Biochemist: A phenylalanine sits in a loop of our target, superoxide dismutase, with a nanobody modelled against it. Here are the sequences.

Target: MDVHDLLSNLDQVPEAKRQAVINNGGGHANHSLFWSIMSPNGGELGGEIAAAITSTFGSHEAAKEQFVTAATTRFGSGWAWLVLGDSGLEIYSTANQDSPIMQGHTPLLGVDVWEHAYYLKYQNLRPAYVEAWTNVINWTRVNELYIANA

Starting nanobody: EVQLVESGGGLVQPGGSLRLSCAASGVTSGNNAMGWFRQAPGKGREFVATHLSNGGGSRTNYADSVKGRFTISRDNAGNSVYLQMNSLRAEDTAVYYCLFAGEPVGRPRIRRNYWGQGTQVTVSS

Co-folded model of the target and the binder:
Amino acid sequence: MDVHDLLSNLDQVPEAKRQAVINNGGGHANHSLFWSIMSPNGGELGGEIAAAITSTFGSHEAAKEQFVTAATTRFGSGWAWLVLGDSGLEIYSTANQDSPIMQGHTPLLGVDVWEHAYYLKYQNLRPAYVEAWTNVINWTRVNELYIANA
Amino acid sequence: EVQLVESGGGLVQPGGSLRLSCAASGVTSGNNAMGWFRQAPGKGREFVATHLSNGGGSRTNYADSVKGRFTISRDNAGNSVYLQMNSLRAEDTAVYYCLFAGEPVGRPRIRRNYWGQGTQVTVSS
Repeated sequence: MDVHDLLSNLDQVPEAKRQAVINNGGGHANHSLFWSIMSPNGGELGGEIAAAITSTFGSHEAAKEQFVTAATTRFGSGWAWLVLGDSGLEIYSTANQDSPIMQGHTPLLGVDVWEHAYYLKYQNLRPAYVEAWTNVINWTRVNELYIANA
Repeated sequence: EVQLVESGGGLVQPGGSLRLSCAASGVTSGNNAMGWFRQAPGKGREFVATHLSNGGGSRTNYADSVKGRFTISRDNAGNSVYLQMNSLRAEDTAVYYCLFAGEPVGRPRIRRNYWGQGTQVTVSS
């Protein structure tokens, strides 16, 4: 059973092992996505994902504002996400290494807001870190994920 | 479901003061944030102040433009948040929105942002 299957079926994991699966499996899934949707040159927001963002949030600027808010209002370590959820696109955050997969959602992009991810360059200036990160999103890859799962 | 009700807006002269209040219902205790954002005509919504809380501590943050003039506070139960706004300026004119960021009752492990309907603050020169 792979990491995705374990996270999707935590009820079937013995209770004593669930947190370890979340910490290790969620951490692996979260970081794998995080690196896969980054590019030094970013990418242009377009295609089906751009239309879905506008339809859901009103504009790309509104979606970015909601994303930055989710990332900057979490006390402690975690992740902020754009997911394909129960009824379409959602933006929310999770604690520690919790993954949207645990909710039956498909993560499309996420930003790691654990202190070690931004501390050396941004010195606890989380909003600046998140803003800079939005400039390196590989929107082509995000769109591929959206199309494959929508 | 989470519901937020703001009050305390109004018309005030430059240099004056207002106190905004926001009451939240349908919320869980624990790790959450409450705060205030504002939106002036033709501009995007901007951060004003937050009060982040967990079981062991709290943290407040302020936009540079309001530091020293605005103070955020919460009641002991954490269900209400307040913004004391002193030394108001024309550029503080905006609709002020209450934010709750946390887990709603019945939805564990997901933190969502919820917004109030807004209260108008007008600083007339």

Structural biologist: That is the target's F75, numbering each chain sequentially rather than by an antibody scheme. The nanobody's CDR1 and CDR2 meet it, while CDR3 follows the target's strand from E90 to S93. Every structure and outcome here is a model's prediction, plausible but unverified by measurement.

Biochemist: In the first trial, are the nanobody replacements N54R and R112Y tolerated without loss of predicted affinity?

Structural biologist: Yes, and it even improves, so this becomes the reference. In CDR2, position 54 still touches the target's F75. In CDR3, Y112 trades a salt bridge with the target's E90 for a hydrogen bond and lies against E90 and Y92. The ring may help by combining polar and nonpolar contact, though neither replacement is isolated.

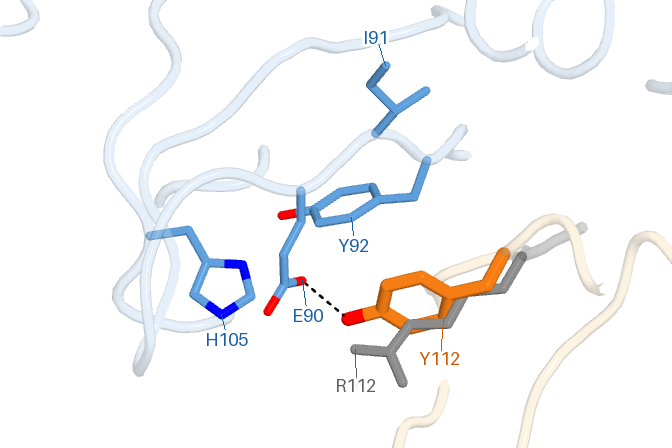
R112Y near the target's E90 and Y92, with the old side chain gray, the new orange and target residues blue. The close-ups each come from a single predicted structure, whose polar contacts are dashed; some don't hold up in repeat predictions, and the text doesn't count them.

Biochemist: Do L52I and R109G favour binding or disfavour it?

Structural biologist: They strongly disfavour it, the model predicts, and no reliable pose emerges. In the reference, CDR2's L52 rests on the target's T73 and F75, while CDR3's R109 pairs with its D98 and touches M102. Glycine can supply neither of arginine's contacts.

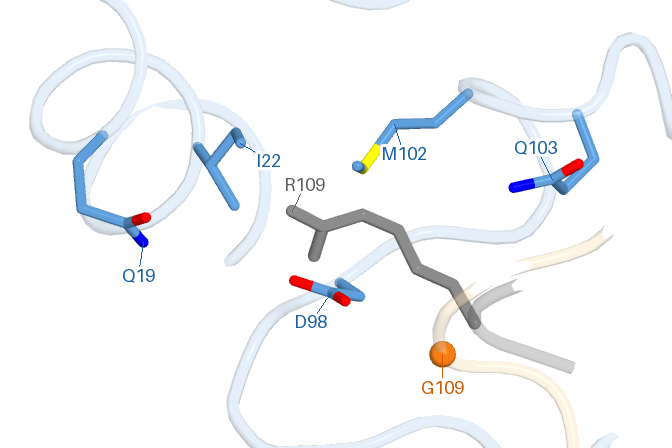
R109G near the target's D98 and M102.

Biochemist: Do I110N and Y112W reduce the nanobody's hold?

Structural biologist: Yes, the predicted hold is far weaker, with placement uncertain. CDR3's I110 normally nestles against the target's Y92 and Q103, where asparagine may be too polar. Tryptophan also lacks the tyrosine hydroxyl suited to the target's E90.

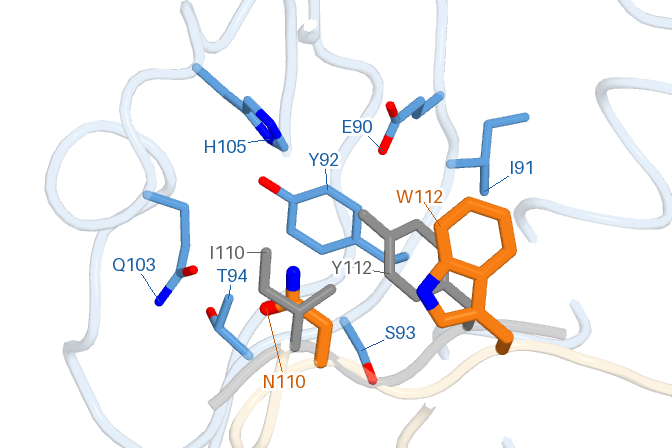
I110N and Y112W near the target's E90, Y92 and Q103.

Biochemist: So if I introduce A33N, P108N and I110A, does binding go down?

Structural biologist: Yes, predicted binding drops sharply, leaving no dependable pose. CDR1's A33 touches the target's T73, and the backbone of CDR3's P108 hydrogen-bonds to its Q103. Removing proline could loosen the loop, while alanine at 110 offers less surface.

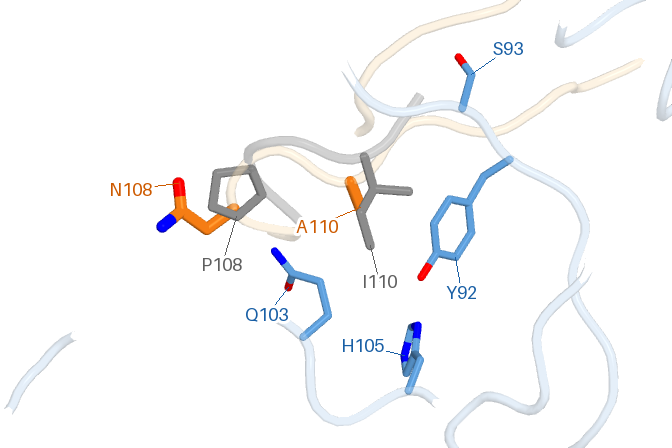
I110A and P108N, overlaid on the reference pose, near the target's Y92 and Q103.

Biochemist: Are I110Q and R111K tolerated?

Structural biologist: No, much predicted affinity is lost, and the docking is uncertain. CDR3's R111 hydrogen-bonds to the backbone of the target's T73 and S93, but lies against its positively charged R74. Lysine keeps that potential repulsion, while glutamine makes position 110 polar.

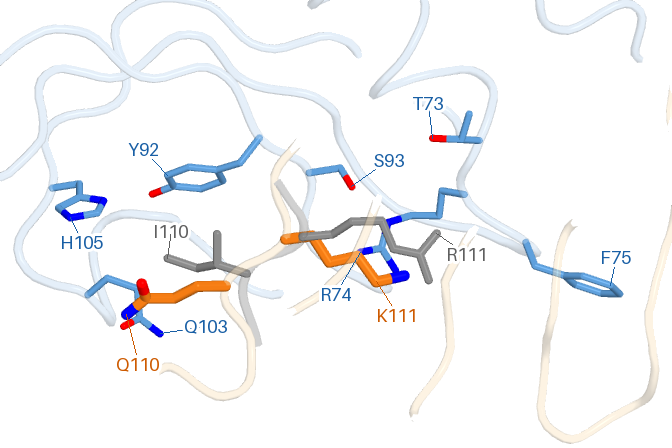
R111K and I110Q, overlaid on the reference pose, near the target's R74 and Y92.

Biochemist: Do L52F, S58A and R107N favour binding?

Structural biologist: They are predicted to disfavour it heavily, with no trustworthy pose. Phenylalanine adds bulk beside the target's T73 and F75, which CDR2's S58 only grazes. CDR3's R107 forms salt bridges with the target's D86 and E90, something neutral asparagine cannot do.

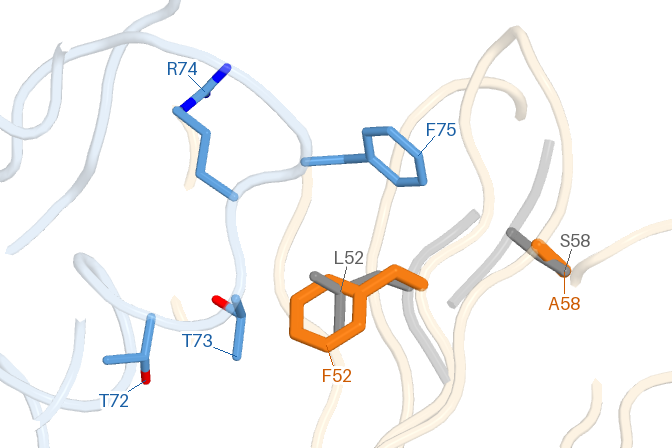
L52F and S58A, overlaid on the reference pose, near the target's T73 and F75.

Biochemist: Do R107Y and N113R weaken the hold?

Structural biologist: Yes, greatly, in the prediction, and the nanobody finds no clear position. Tyrosine gives up the charge at 107. CDR3's N113 touches the target's helix at T69 and hydrogen-bonds to the Q66 backbone, where arginine may be too long.

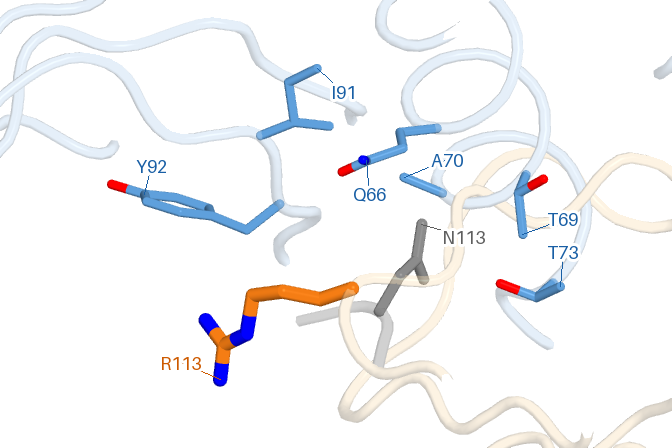
N113R, overlaid on the reference pose, near the target's Q66 and T69.

Biochemist: With G57Y, L99F and R109G, does binding go down?

Structural biologist: Yes, computed binding falls steeply, without a credible pose. Rings replace CDR2's G57, which skims the target's F75, and CDR3's L99, which leans on its T69. Crowding is possible, but so is a cost from losing R109's salt bridge.

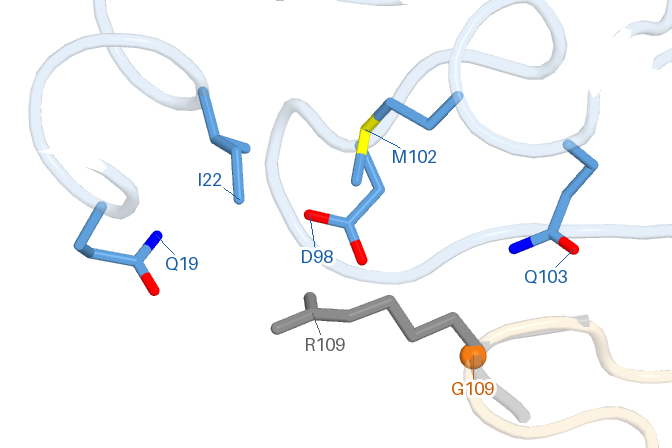
R109G beside the target's D98 and M102.

Biochemist: Are L99W, P108G and Y112D tolerated?

Structural biologist: No, predicted affinity is far lower and the pose unresolved. Tryptophan may crowd the target's T69, glycine makes CDR3 more flexible, and aspartate puts a negative charge where tyrosine meets the target's acidic E90.

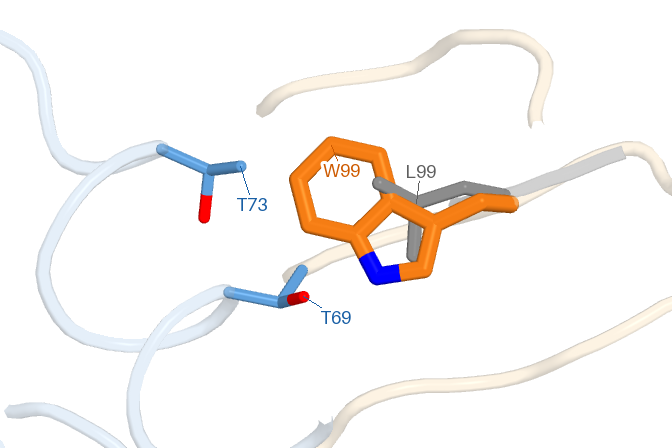
L99W, overlaid on the reference pose, near the target's T69 and T73.

Biochemist: Do L52V, I110T and Y112D favour binding or disfavour it?

Structural biologist: They strongly disfavour modelled binding, and no convincing pose appears. Valine and threonine shrink the side chains facing the target's F75 and Y92, respectively, and aspartate again risks repelling its E90.

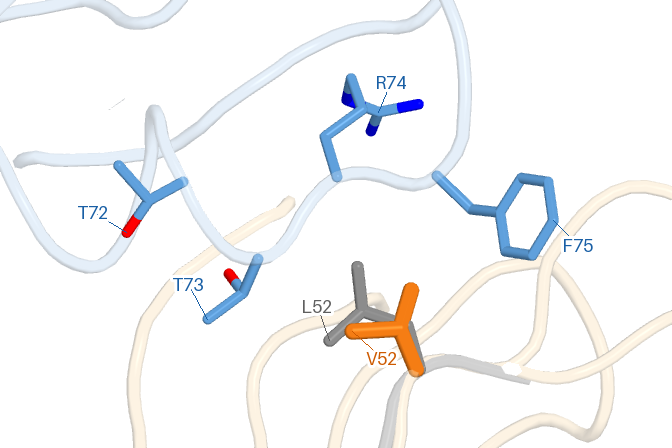
L52V, overlaid on the reference pose, near the target's T73 and F75.

Biochemist: Do L52F and R111F reduce the hold?

Structural biologist: No, the predicted hold is about the same, so the reference stays. F52 keeps leucine's contacts, showing that a ring can fit there. F111 lies against the target's R74 and S93 and keeps the backbone bond to S93. It sheds both the like charge and the hydrogen bond to T73, changes that may offset each other.

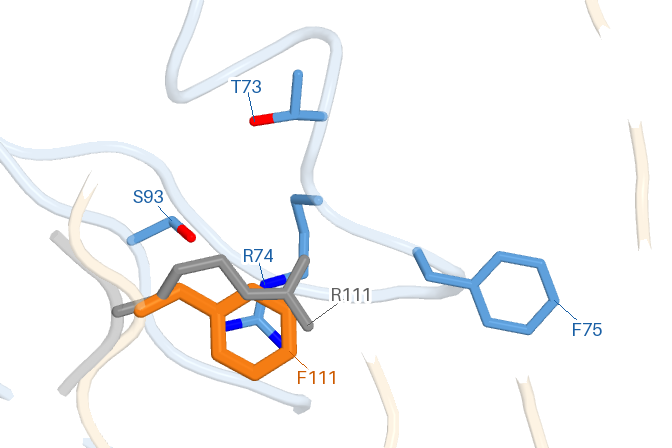
R111F near the target's R74 and S93.

Biochemist: If I introduce L99F and R109M, does binding go down?

Structural biologist: Yes, it is expected to drop a long way, with the pose in doubt. Methionine could still touch the target's M102 but cannot form a salt bridge with its D98. The larger ring at 99 might also be responsible.

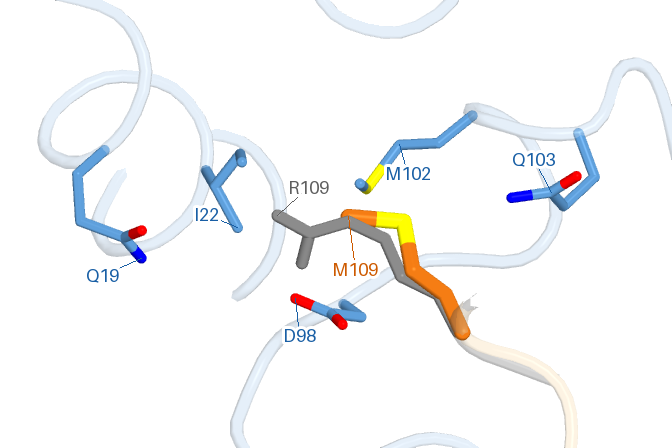
R109M near the target's D98 and M102.

Biochemist: Are S53A and Y112D tolerated?

Structural biologist: No, the predicted loss is large and the placement unreliable. CDR2's S53 only brushes the target's F75, so suspicion falls on aspartate, which removes the ring from the target's Y92 and brings like charge toward E90. Still, Y112D never appears alone.

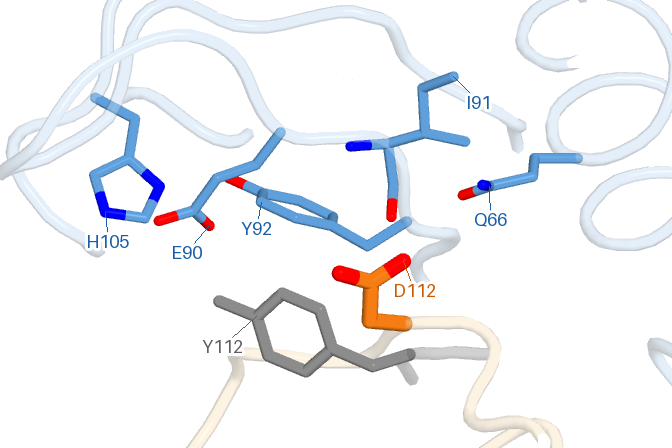
Y112D, overlaid on the reference pose, near the target's E90 and Y92.

Biochemist: Do I110V and R111Y favour binding or disfavour it?

Structural biologist: They favour it in the model, giving a new reference. V110 retains contact with the target's Y92 and Q103. Y111 keeps the backbone bond to S93 and lies against R74 without repulsion, plausibly because an aromatic ring suits a neighbouring cation, although the bond to T73 goes. The nanobody's N113 and framework W115 also gain hydrogen bonds to the target's Q66. The replacements share the credit.

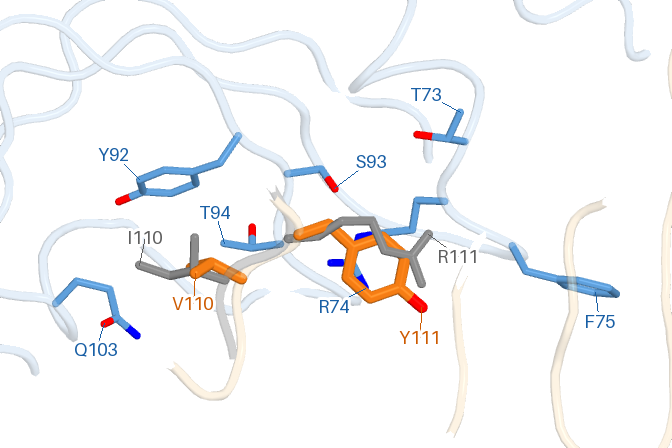
R111Y and I110V near the target's R74, Y92 and Q103.

Biochemist: Do A33W, L52I and R54Q reduce the hold?

Structural biologist: No, the predicted hold becomes firmer, and this is now the reference. W33 reaches the target's F75 as well as T73, while I52 gives up T73 but keeps F75. Q54 still touches F75, and the nanobody's N31 now rests against it too. Fuller enclosure of that ring may outweigh a lost salt bridge between framework R45 and the target's E65, though no single replacement can be credited.

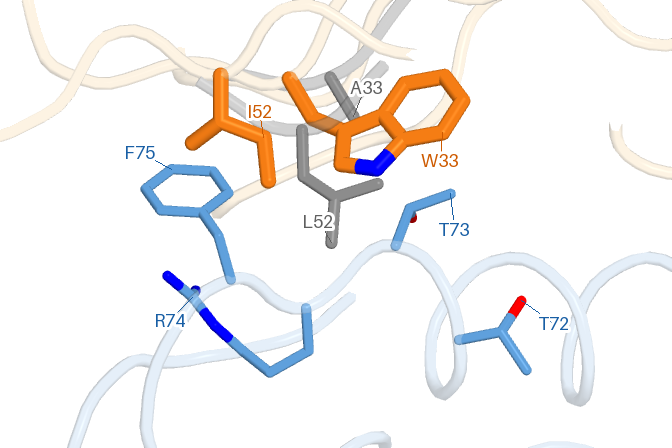
L52I and A33W near the target's T73 and F75.

Biochemist: So with R107Q and V110A, does binding go down?

Structural biologist: Yes, predicted binding drops. R107's salt bridge to the target's D86 and hydrogen bond to H105 disappear, and glutamine merely grazes Q103. A110 still meets the target's Y92 but loses Q103. Either loss could matter.

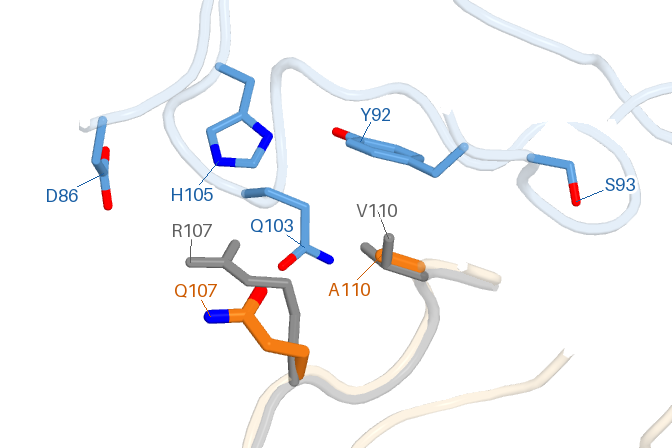
V110A and R107Q near the target's D86, Y92, Q103 and H105.

Biochemist: Are N31R, R109K and Y111R tolerated?

Structural biologist: No, predicted affinity falls greatly. R31 still touches the target's F75, but K109 loses the D98 salt bridge and M102 contact, suggesting that charge alone is insufficient. R111 returns a positive charge beside the target's R74. The nanobody's Q54 also loses F75, and P108 its bond to Q103.

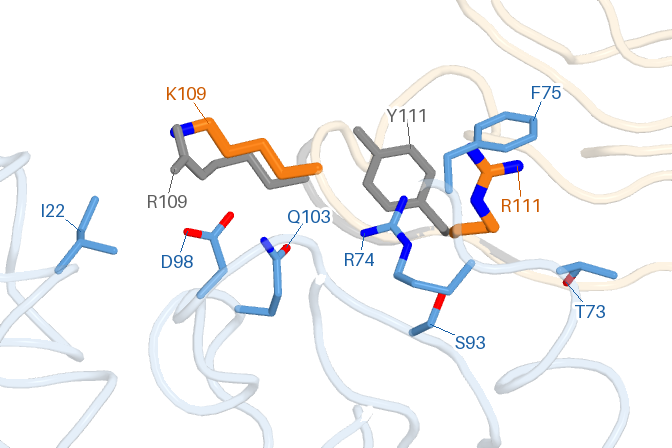
Y111R and R109K near the target's R74 and D98.

Biochemist: Which design comes out best?

Structural biologist: The one carrying A33W, L52I, N54Q, I110V, R111Y and R112Y. Its predicted binding is far better than the start's, with moderate confidence in the interface.

Final nanobody: EVQLVESGGGLVQPGGSLRLSCAASGVTSGNNWMGWFRQAPGKGREFVATHISQGGGSRTNYADSVKGRFTISRDNAGNSVYLQMNSLRAEDTAVYYCLFAGEPVGRPRVYYNYWGQGTQVTVSS

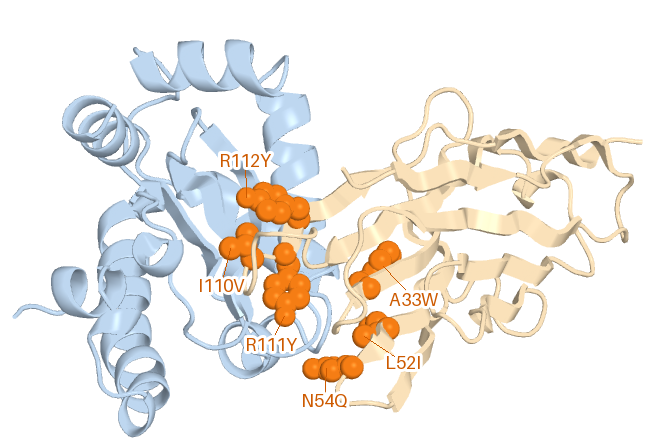
The final complex, target pale blue and nanobody pale orange, with side chains that differ from the start as orange spheres.

Biochemist: What does this target want from a binder?

Structural biologist: The predictions favour surrounding its F75 with the nanobody's N31, Q54 and hydrophobic W33 and I52. In CDR3 they favour arginines at 107 and 109 for the target's D86 and D98, proline at 108, and a branched nonpolar residue at 110 against Y92 and Q103. Tyrosines suit 111, beside the target's R74, and 112, beside E90 and Y92, with a compact asparagine at 113 against the helix.

They argue against replacing either arginine, polar or tiny residues at 110, positive charge at 111, aspartate at 112 and aromatic bulk at 99. Since replacements always come in groups, each of these preferences remains an inference.